# Side-chain swaps in a minibinder against a DUF3558 protein

The target is a DUF3558 domain-containing protein from Actinokineospora.

Target sequence: MSTTATTPVAAIDPCEWLPDSVVRELEITTPARPKKLKAGASCRWRAEKPVIADSFSIDITYYQDRGLTDFKGDQPRTPVRVGQHEGFQTLDDSKTGCVVALGLTDTSSVDIYVLGGPESQWCATANTVANQVESKVP

Starting binder: MKEYEFEYNGFEIEIVKFKDGYLVYIEAIDEDINLIFPIEQKKLNLDKLLSKLDELKGKKKSTKEIKKIFSEFKELLK

Predicted complex (target, then binder):
Amino acid sequence: MSTTATTPVAAIDPCEWLPDSVVRELEITTPARPKKLKAGASCRWRAEKPVIADSFSIDITYYQDRGLTDFKGDQPRTPVRVGQHEGFQTLDDSKTGCVVALGLTDTSSVDIYVLGGPESQWCATANTVANQVESKVP
Amino acid sequence: MKEYEFEYNGFEIEIVKFKDGYLVYIEAIDEDINLIFPIEQKKLNLDKLLSKLDELKGKKKSTKEIKKIFSEFKELLK
């Protein structure tokens, strides 16, 4: 007898998306920290370096009800394509990091948000993470 | 490294001590927002930080307003 286990509407957990190899490569020092939002789910990692200037965090947020066109930010957007997903990269409005935003449906999206560390690495790290998690994104 | 982790006035606060100062993470979580504000500080004035967060208690917060407050924290705490 197969279970008639209900398929949850969205059992999405971004904490399961980041491969261990990427955690090691980026020298992430903290456990994944999950968060639930009304609009979706988020996960945060931190690379705490000996010097503040080198330390950064990565937030991956799945927005169930916010599409790419709903992104709230005033900085210039550069189109990107990650696998089959189109989106853009942009600095955050505080100029402390970079977001790679990927469209999933007209009303859902994923943000890969890298905060802190050397400015030259913000978007590079965000794109690296985006490429590594794209196959896990619904 | 010595760290503090607590919730204050609807904000989640983490403070991490480094050799060259502190890194303060302020996270404003509500139904529409998940924003994180890293603030680098050579010296930590916790009372000043908490006093500023008290000004926000009970106020409606838009994404733009929160980002503006973050900018004010960075300038105020330098």

Every structure and every change in binding described here is a computed prediction, not a measurement.

## Variant 1: G21L/I36E

Does G21L/I36E reduce how well the starting binder, our first template, holds onto the target?

Prediction: Yes, the modelled hold is reduced. In the template, binder G21 only grazes target I52, and binder I36 rests against target R44 and D59. The variant has no reliable docked structure, so explanations are tentative: leucine may crowd the site, and glutamate may be repelled by D59. The template stays.

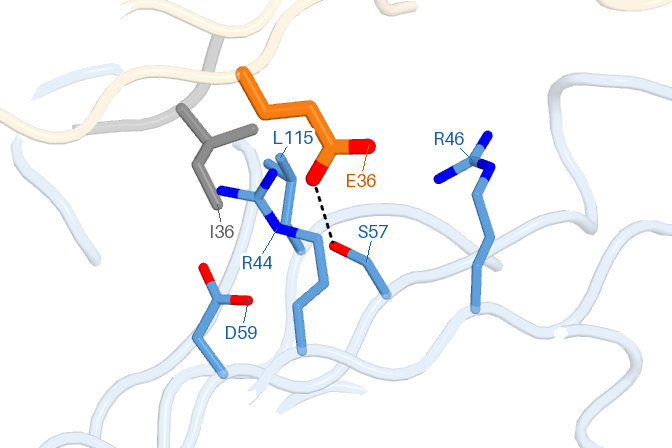
Binder swap I36E, with the old side chain in gray, the new in orange, and target R44, R46, S57, D59 and L115 in blue. Dashes in these pictures mark polar contacts in a single prediction; the description keeps to bonds found in a majority of the models.

## Variant 2: E14Y/D20W/I36K

Is binding impaired by E14Y/D20W/I36K?

Prediction: Yes, predicted binding is impaired, and the template stays. No dependable complex emerges. Binder E14 forms salt bridges with target R33, R44 and R46, which neutral tyrosine cannot replace. Tryptophan also adds bulk where binder D20 meets target V51 and I52. The lysine's effect cannot be separated from these.

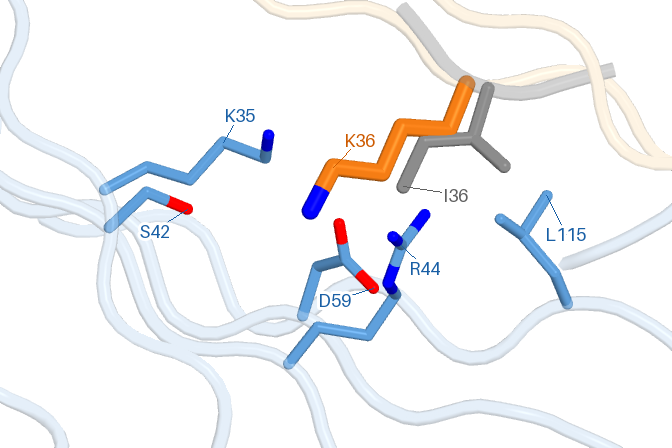
Binder swap I36K, overlaid on the template's pose, near target K35, R44, D59 and L115.

## Variant 3: F18M/D20I

How would F18M/D20I change the interaction with the target?

Prediction: It would likely change little, so the template is kept. Binder F18 lies against target K49, V51, I52 and S55. In a shifted pose, both new side chains still touch I52, and binder M18 also reaches target E48. Binder L23 gains packing while E31 and N34 lose some, so gains and losses may cancel.

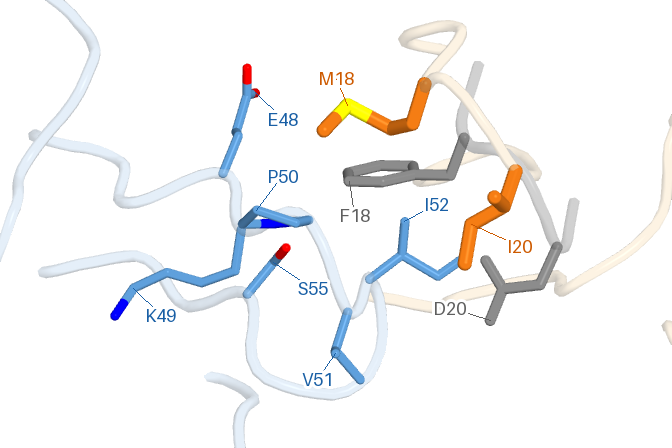
Binder swaps F18M/D20I beside target E48 through I52 and S55.

## Variant 4: F18K/I36S

If the F18K/I36S variant were made, would it lose grip on the target?

Prediction: Yes, its grip is expected to loosen, and it is dropped. It cannot be placed on the target with confidence. Two hydrophobic binder residues turn polar, probably sacrificing the packing of F18 around target I52 and of I36 against target R44 and D59.

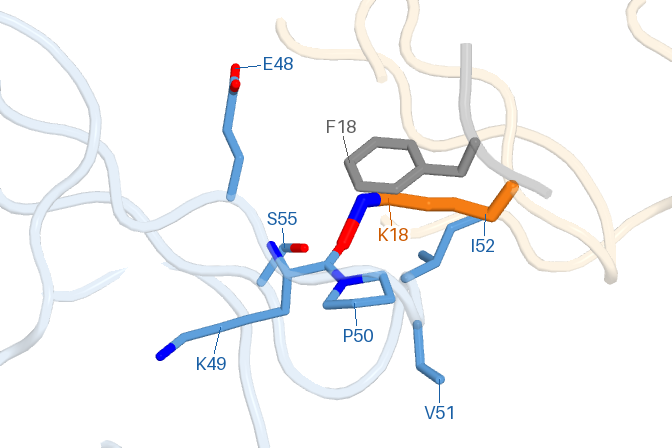
Binder swap F18K near target K49, V51, I52 and S55.

## Variant 5: E12D/I36K

Does E12D/I36K reduce the binder's hold on the target?

Prediction: No, the computed hold becomes far firmer, and this variant becomes the template. Where isoleucine offered only packing, binder K36 on strand 4 forms a salt bridge with target D59, plus packing and a backbone hydrogen bond with target Y113. The shorter binder D12 keeps its bridge to target R33 but gives up the one to target K35. Binder V16 also gains contact with target R46.

Giving D59 a positive partner is a plausible source of the gain. However, the swaps arrive together, and variant 2 shows that I36K does not guarantee improvement.

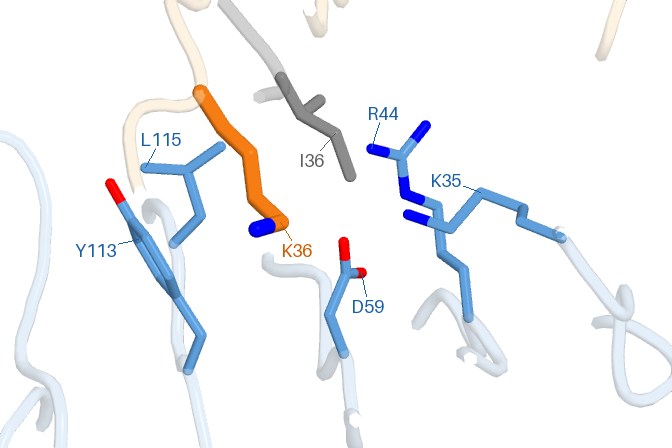
Binder swap I36K among target K35, R44, D59, Y113 and L115.

## Variant 6: E5G/K36E

Is binding impaired by E5G/K36E?

Prediction: Yes, modelled binding is severely impaired, and the template stays. Binder E5 loses its salt bridge to target R33, and binder K36 its bridge to target D59. The pose shifts, and neither replacement finds a lasting partner. Glutamate is probably repelled by D59, while glycine may also loosen the binder's first strand.

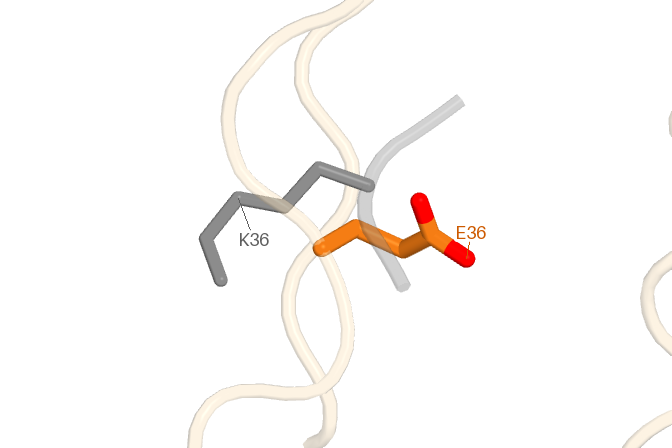
Binder swap K36E, with the old binder overlaid on the new pose and no target residue near enough to draw.

## Variant 7: Y25N/I29K/E40L

How would Y25N/I29K/E40L change the interaction?

Prediction: It is expected to weaken it greatly, and the swaps are discarded. No trustworthy pose results. In the template, binder Y25 spans target R44, R46, S57 and L115, a surface that asparagine is probably too small to cover. Also at risk are binder I29, which touches target L37 and pairs backbones with target K38, and binder E40, which touches target I52.

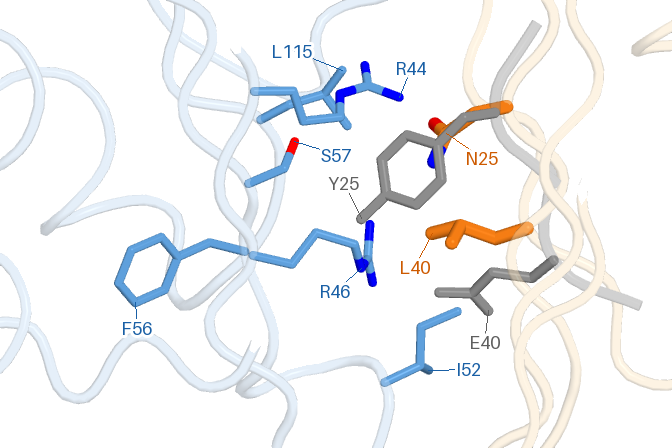
Binder swaps Y25N/E40L with target R44, R46, I52, S57 and L115.

## Variant 8: F18K/N34D/L56E

Would a binder carrying F18K/N34D/L56E lose grip?

Prediction: Yes, its predicted grip loosens sharply, so the template is kept. Binder K18 looks well accommodated, with a salt bridge to target E48 and hydrogen bonds to target K49 and S55. Binder D34 and E56 make no stable target contact. As the pose shifts, though, binder D12 loses target R33 and binder V16 loses target R46, which may outweigh the local gains.

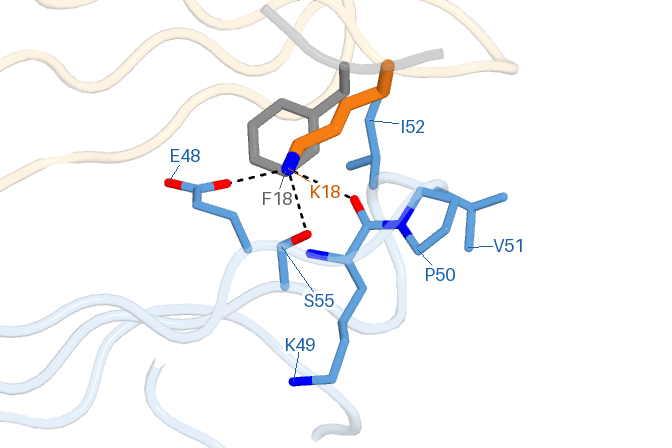
Binder swap F18K beside target E48 through I52 and S55.

## Variant 9: D12E/N34D/E40I

Does D12E/N34D/E40I reduce how well the binder holds on?

Prediction: Yes, the modelled hold is greatly reduced, and the template stays. Binder E12 trades target R33 for target K35 and the backbone of target K36. Binder D34 gains a salt bridge to target R66, and binder I40 still touches target I52. These contacts do not explain the drop. It does caution against crediting variant 5 to lysine alone, since that variant's other swap is undone here.

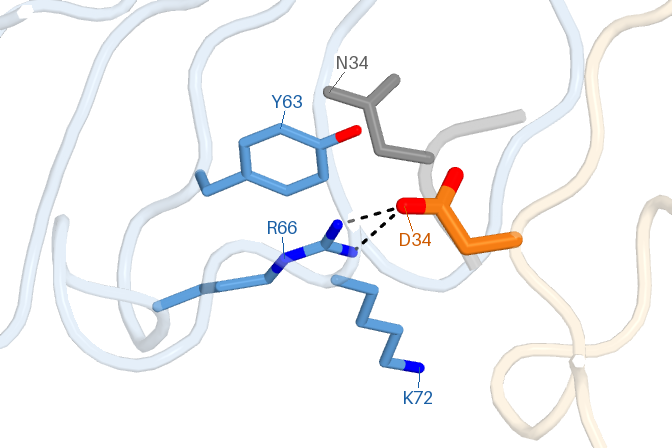
Binder swap N34D, with the old binder overlaid on the new pose, near target Y63, R66 and K72.

## Variant 10: F18W/K36I/F37Y

Is binding impaired by F18W/K36I/F37Y?

Prediction: Yes, computed binding is badly impaired, and the variant is dropped. It finds no convincing docked position. Isoleucine cannot maintain the salt bridge from binder K36 to target D59, and tryptophan may be too large for the place binder F18 occupies by target I52. Binder F37 only brushes target S94 in the template, so its part is unclear.

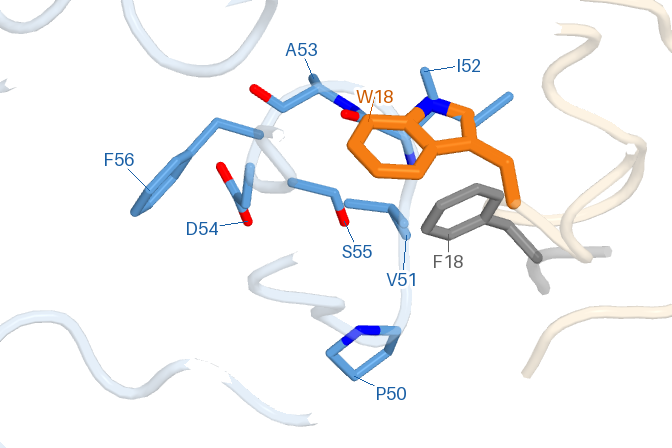
Binder swap F18W, overlaid on the template's pose, beside target P50 through F56.

## Variant 11: F18L/N34R

How would F18L/N34R change the interaction?

Prediction: It would weaken the modelled interaction, so the template remains. Binder N34 hardly engages the target, whereas R34 forms hydrogen bonds with target T61 and Y63, bridges to D111 and leans on Y113. Binder L18, however, keeps only target I52, losing E48, V51 and S55. Lost packing, or the cost of stripping water from arginine, may exceed what the new bonds return.

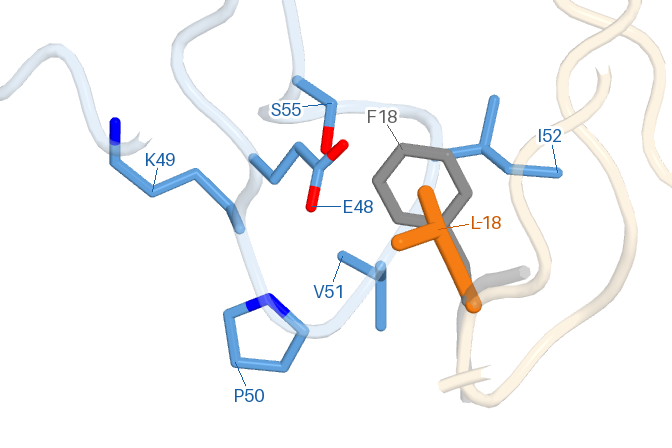
Binder swap F18L near target E48, V51, I52 and S55.

## Variant 12: G21L/N34I

If G21L/N34I were made, would the binder lose grip?

Prediction: Yes, its grip is expected to loosen greatly, and neither swap is kept. No reliable complex is predicted. Binder G21 lightly touches target I52, and binder N34 target F71 and Y113, so lost contacts explain little. Both G21L variants fare poorly, hinting that there is little room at that position, though neither isolates the swap.

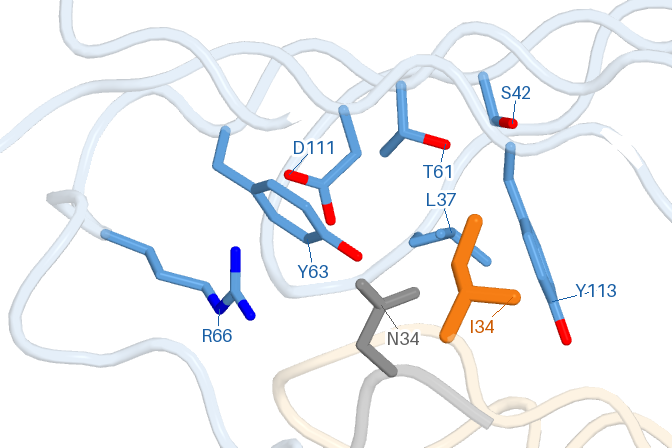
Binder swap N34I near target L37, T61, Y63, D111 and Y113.

## Variant 13: K2R/I29N/K36I

Does K2R/I29N/K36I reduce the binder's hold?

Prediction: Yes, the predicted hold is much reduced, and the template stays. Binder R2, like the lysine before it, puts positive charge near target R33. Binder N29 loses the packing on target L37 and the backbone bond to target K38. In the shifted pose, binder I36 touches target D59, Y113 and L115 but cannot pair with the charge of D59, suggesting that filling this space is not enough.

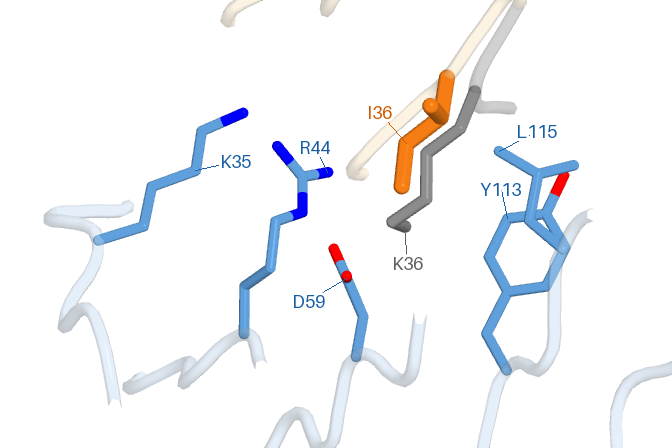
Binder swap K36I among target K35, R44, D59, Y113 and L115.

## Variant 14: D20Y/K36V

Is binding impaired by D20Y/K36V?

Prediction: Yes, modelled binding is strongly impaired, and the swaps are discarded. The pose moves, and binder V36 reaches only target L115, losing D59 and Y113. Binder Y20 merely skims target I52, where D20 had packing and a hydrogen bond to the backbone. Every variant that removes binder K36 fares far worse, which points to the lost salt bridge, although other swaps always come along.

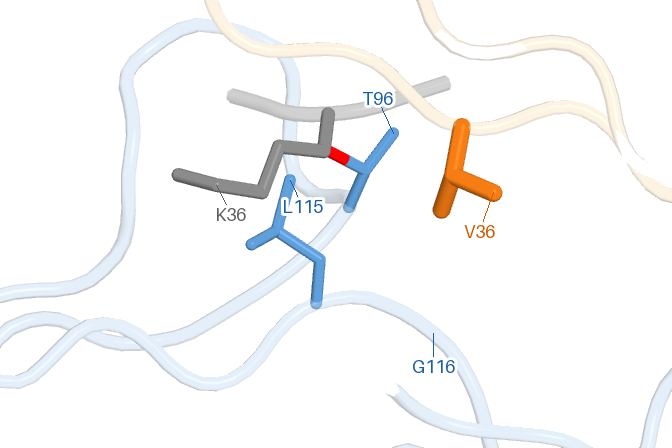
Binder swap K36V, with the old binder overlaid on the new pose, near target T96, L115 and G116.

## Variant 15: D20N/E27D

How would D20N/E27D change the interaction?

Prediction: It is expected to weaken it, so the template is kept. Binder N20 loses the hydrogen bond to target I52 and most of its packing. Binder D27 retains salt bridges to target K35 and R44, but loses target L37 and remains near the negative target D59. Binder K36 also stops packing against target Y113. These small losses may add up.

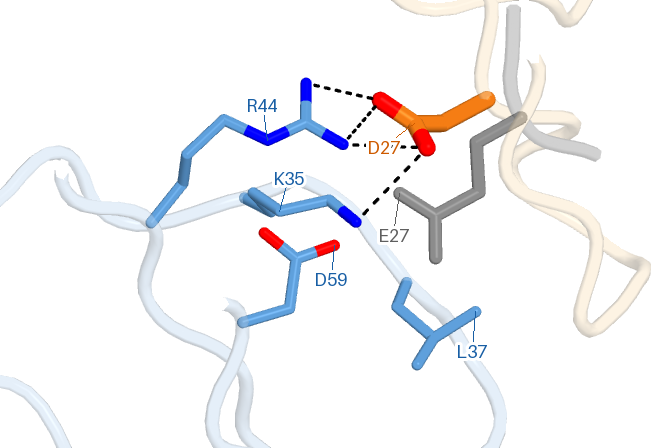
Binder swap E27D with target K35, L37, R44 and D59.

## Variant 16: E5I/E27Q/P38A

If the E5I/E27Q/P38A variant were made, would it lose grip?

Prediction: No, its computed grip tightens, and it becomes the template. Binder Q27 exchanges its salt bridges for a hydrogen bond to target K35, still touches target L37, and no longer sets a negative charge beside target D59. Binder I5 rests against target R33 without the former salt bridge, while binder A38 largely withdraws from target T96 and L115. New salt bridges join binder E3 to target R46 and binder D30 to target K38.

Relief of repulsion near D59 is one reasonable explanation, and alanine may also suit a strand better than proline. No single swap can be credited.

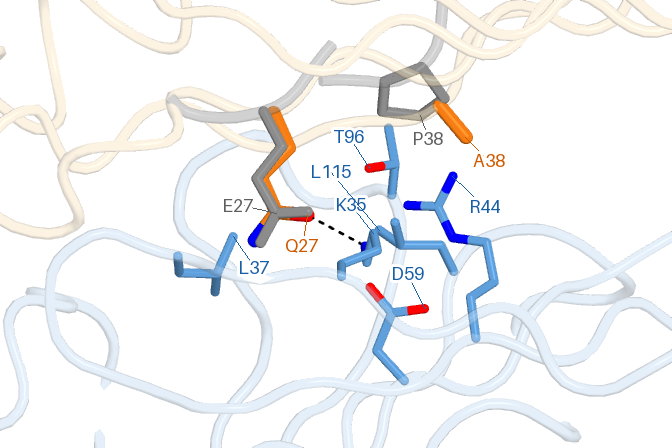
Binder swaps E27Q/P38A with target K35, L37, R44, D59, T96 and L115.

## The final design

The best design is variant 16, which carries E5I/E12D/E27Q/I36K/P38A and is predicted to bind far better than the start.

Final sequence: MKEYIFEYNGFDIEIVKFKDGYLVYIQAIDEDINLKFAIEQKKLNLDKLLSKLDELKGKKKSTKEIKKIFSEFKELLK

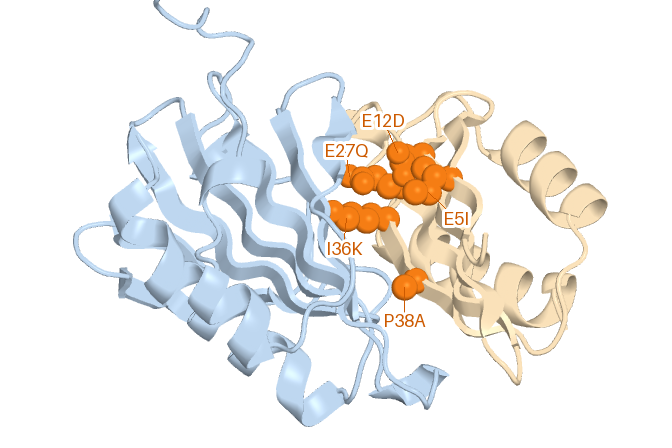
The final complex, with the target in pale blue, the binder in pale orange, and side chains that differ from the start as orange spheres.

## What this target wants from a binder

The predictions favor a binder that complements a mostly positive surface while accommodating target D59 within it. Because swaps always come in groups, each preference is an inference.

Near target D59, they favor lysine at binder position 36 and a neutral hydrogen-bonding side chain at 27, long enough to reach target L37. Acidic binder residues E3, D12 and E14 suit the cluster of target R33, R44 and R46. Packing comes from binder Y25 across the target's strands, binder I29 against target L37, and binder F18 against target I52, where methionine appears tolerable.

The predictions disfavor acidic or hydrophobic replacements for binder K36, polar residues at 29, and the loss of E14 or Y25. Variants that enlarge binder G21 or replace N34 also fare poorly. An added salt bridge does not ensure better predicted binding, so each new contact should be weighed against what the rest of the interface loses.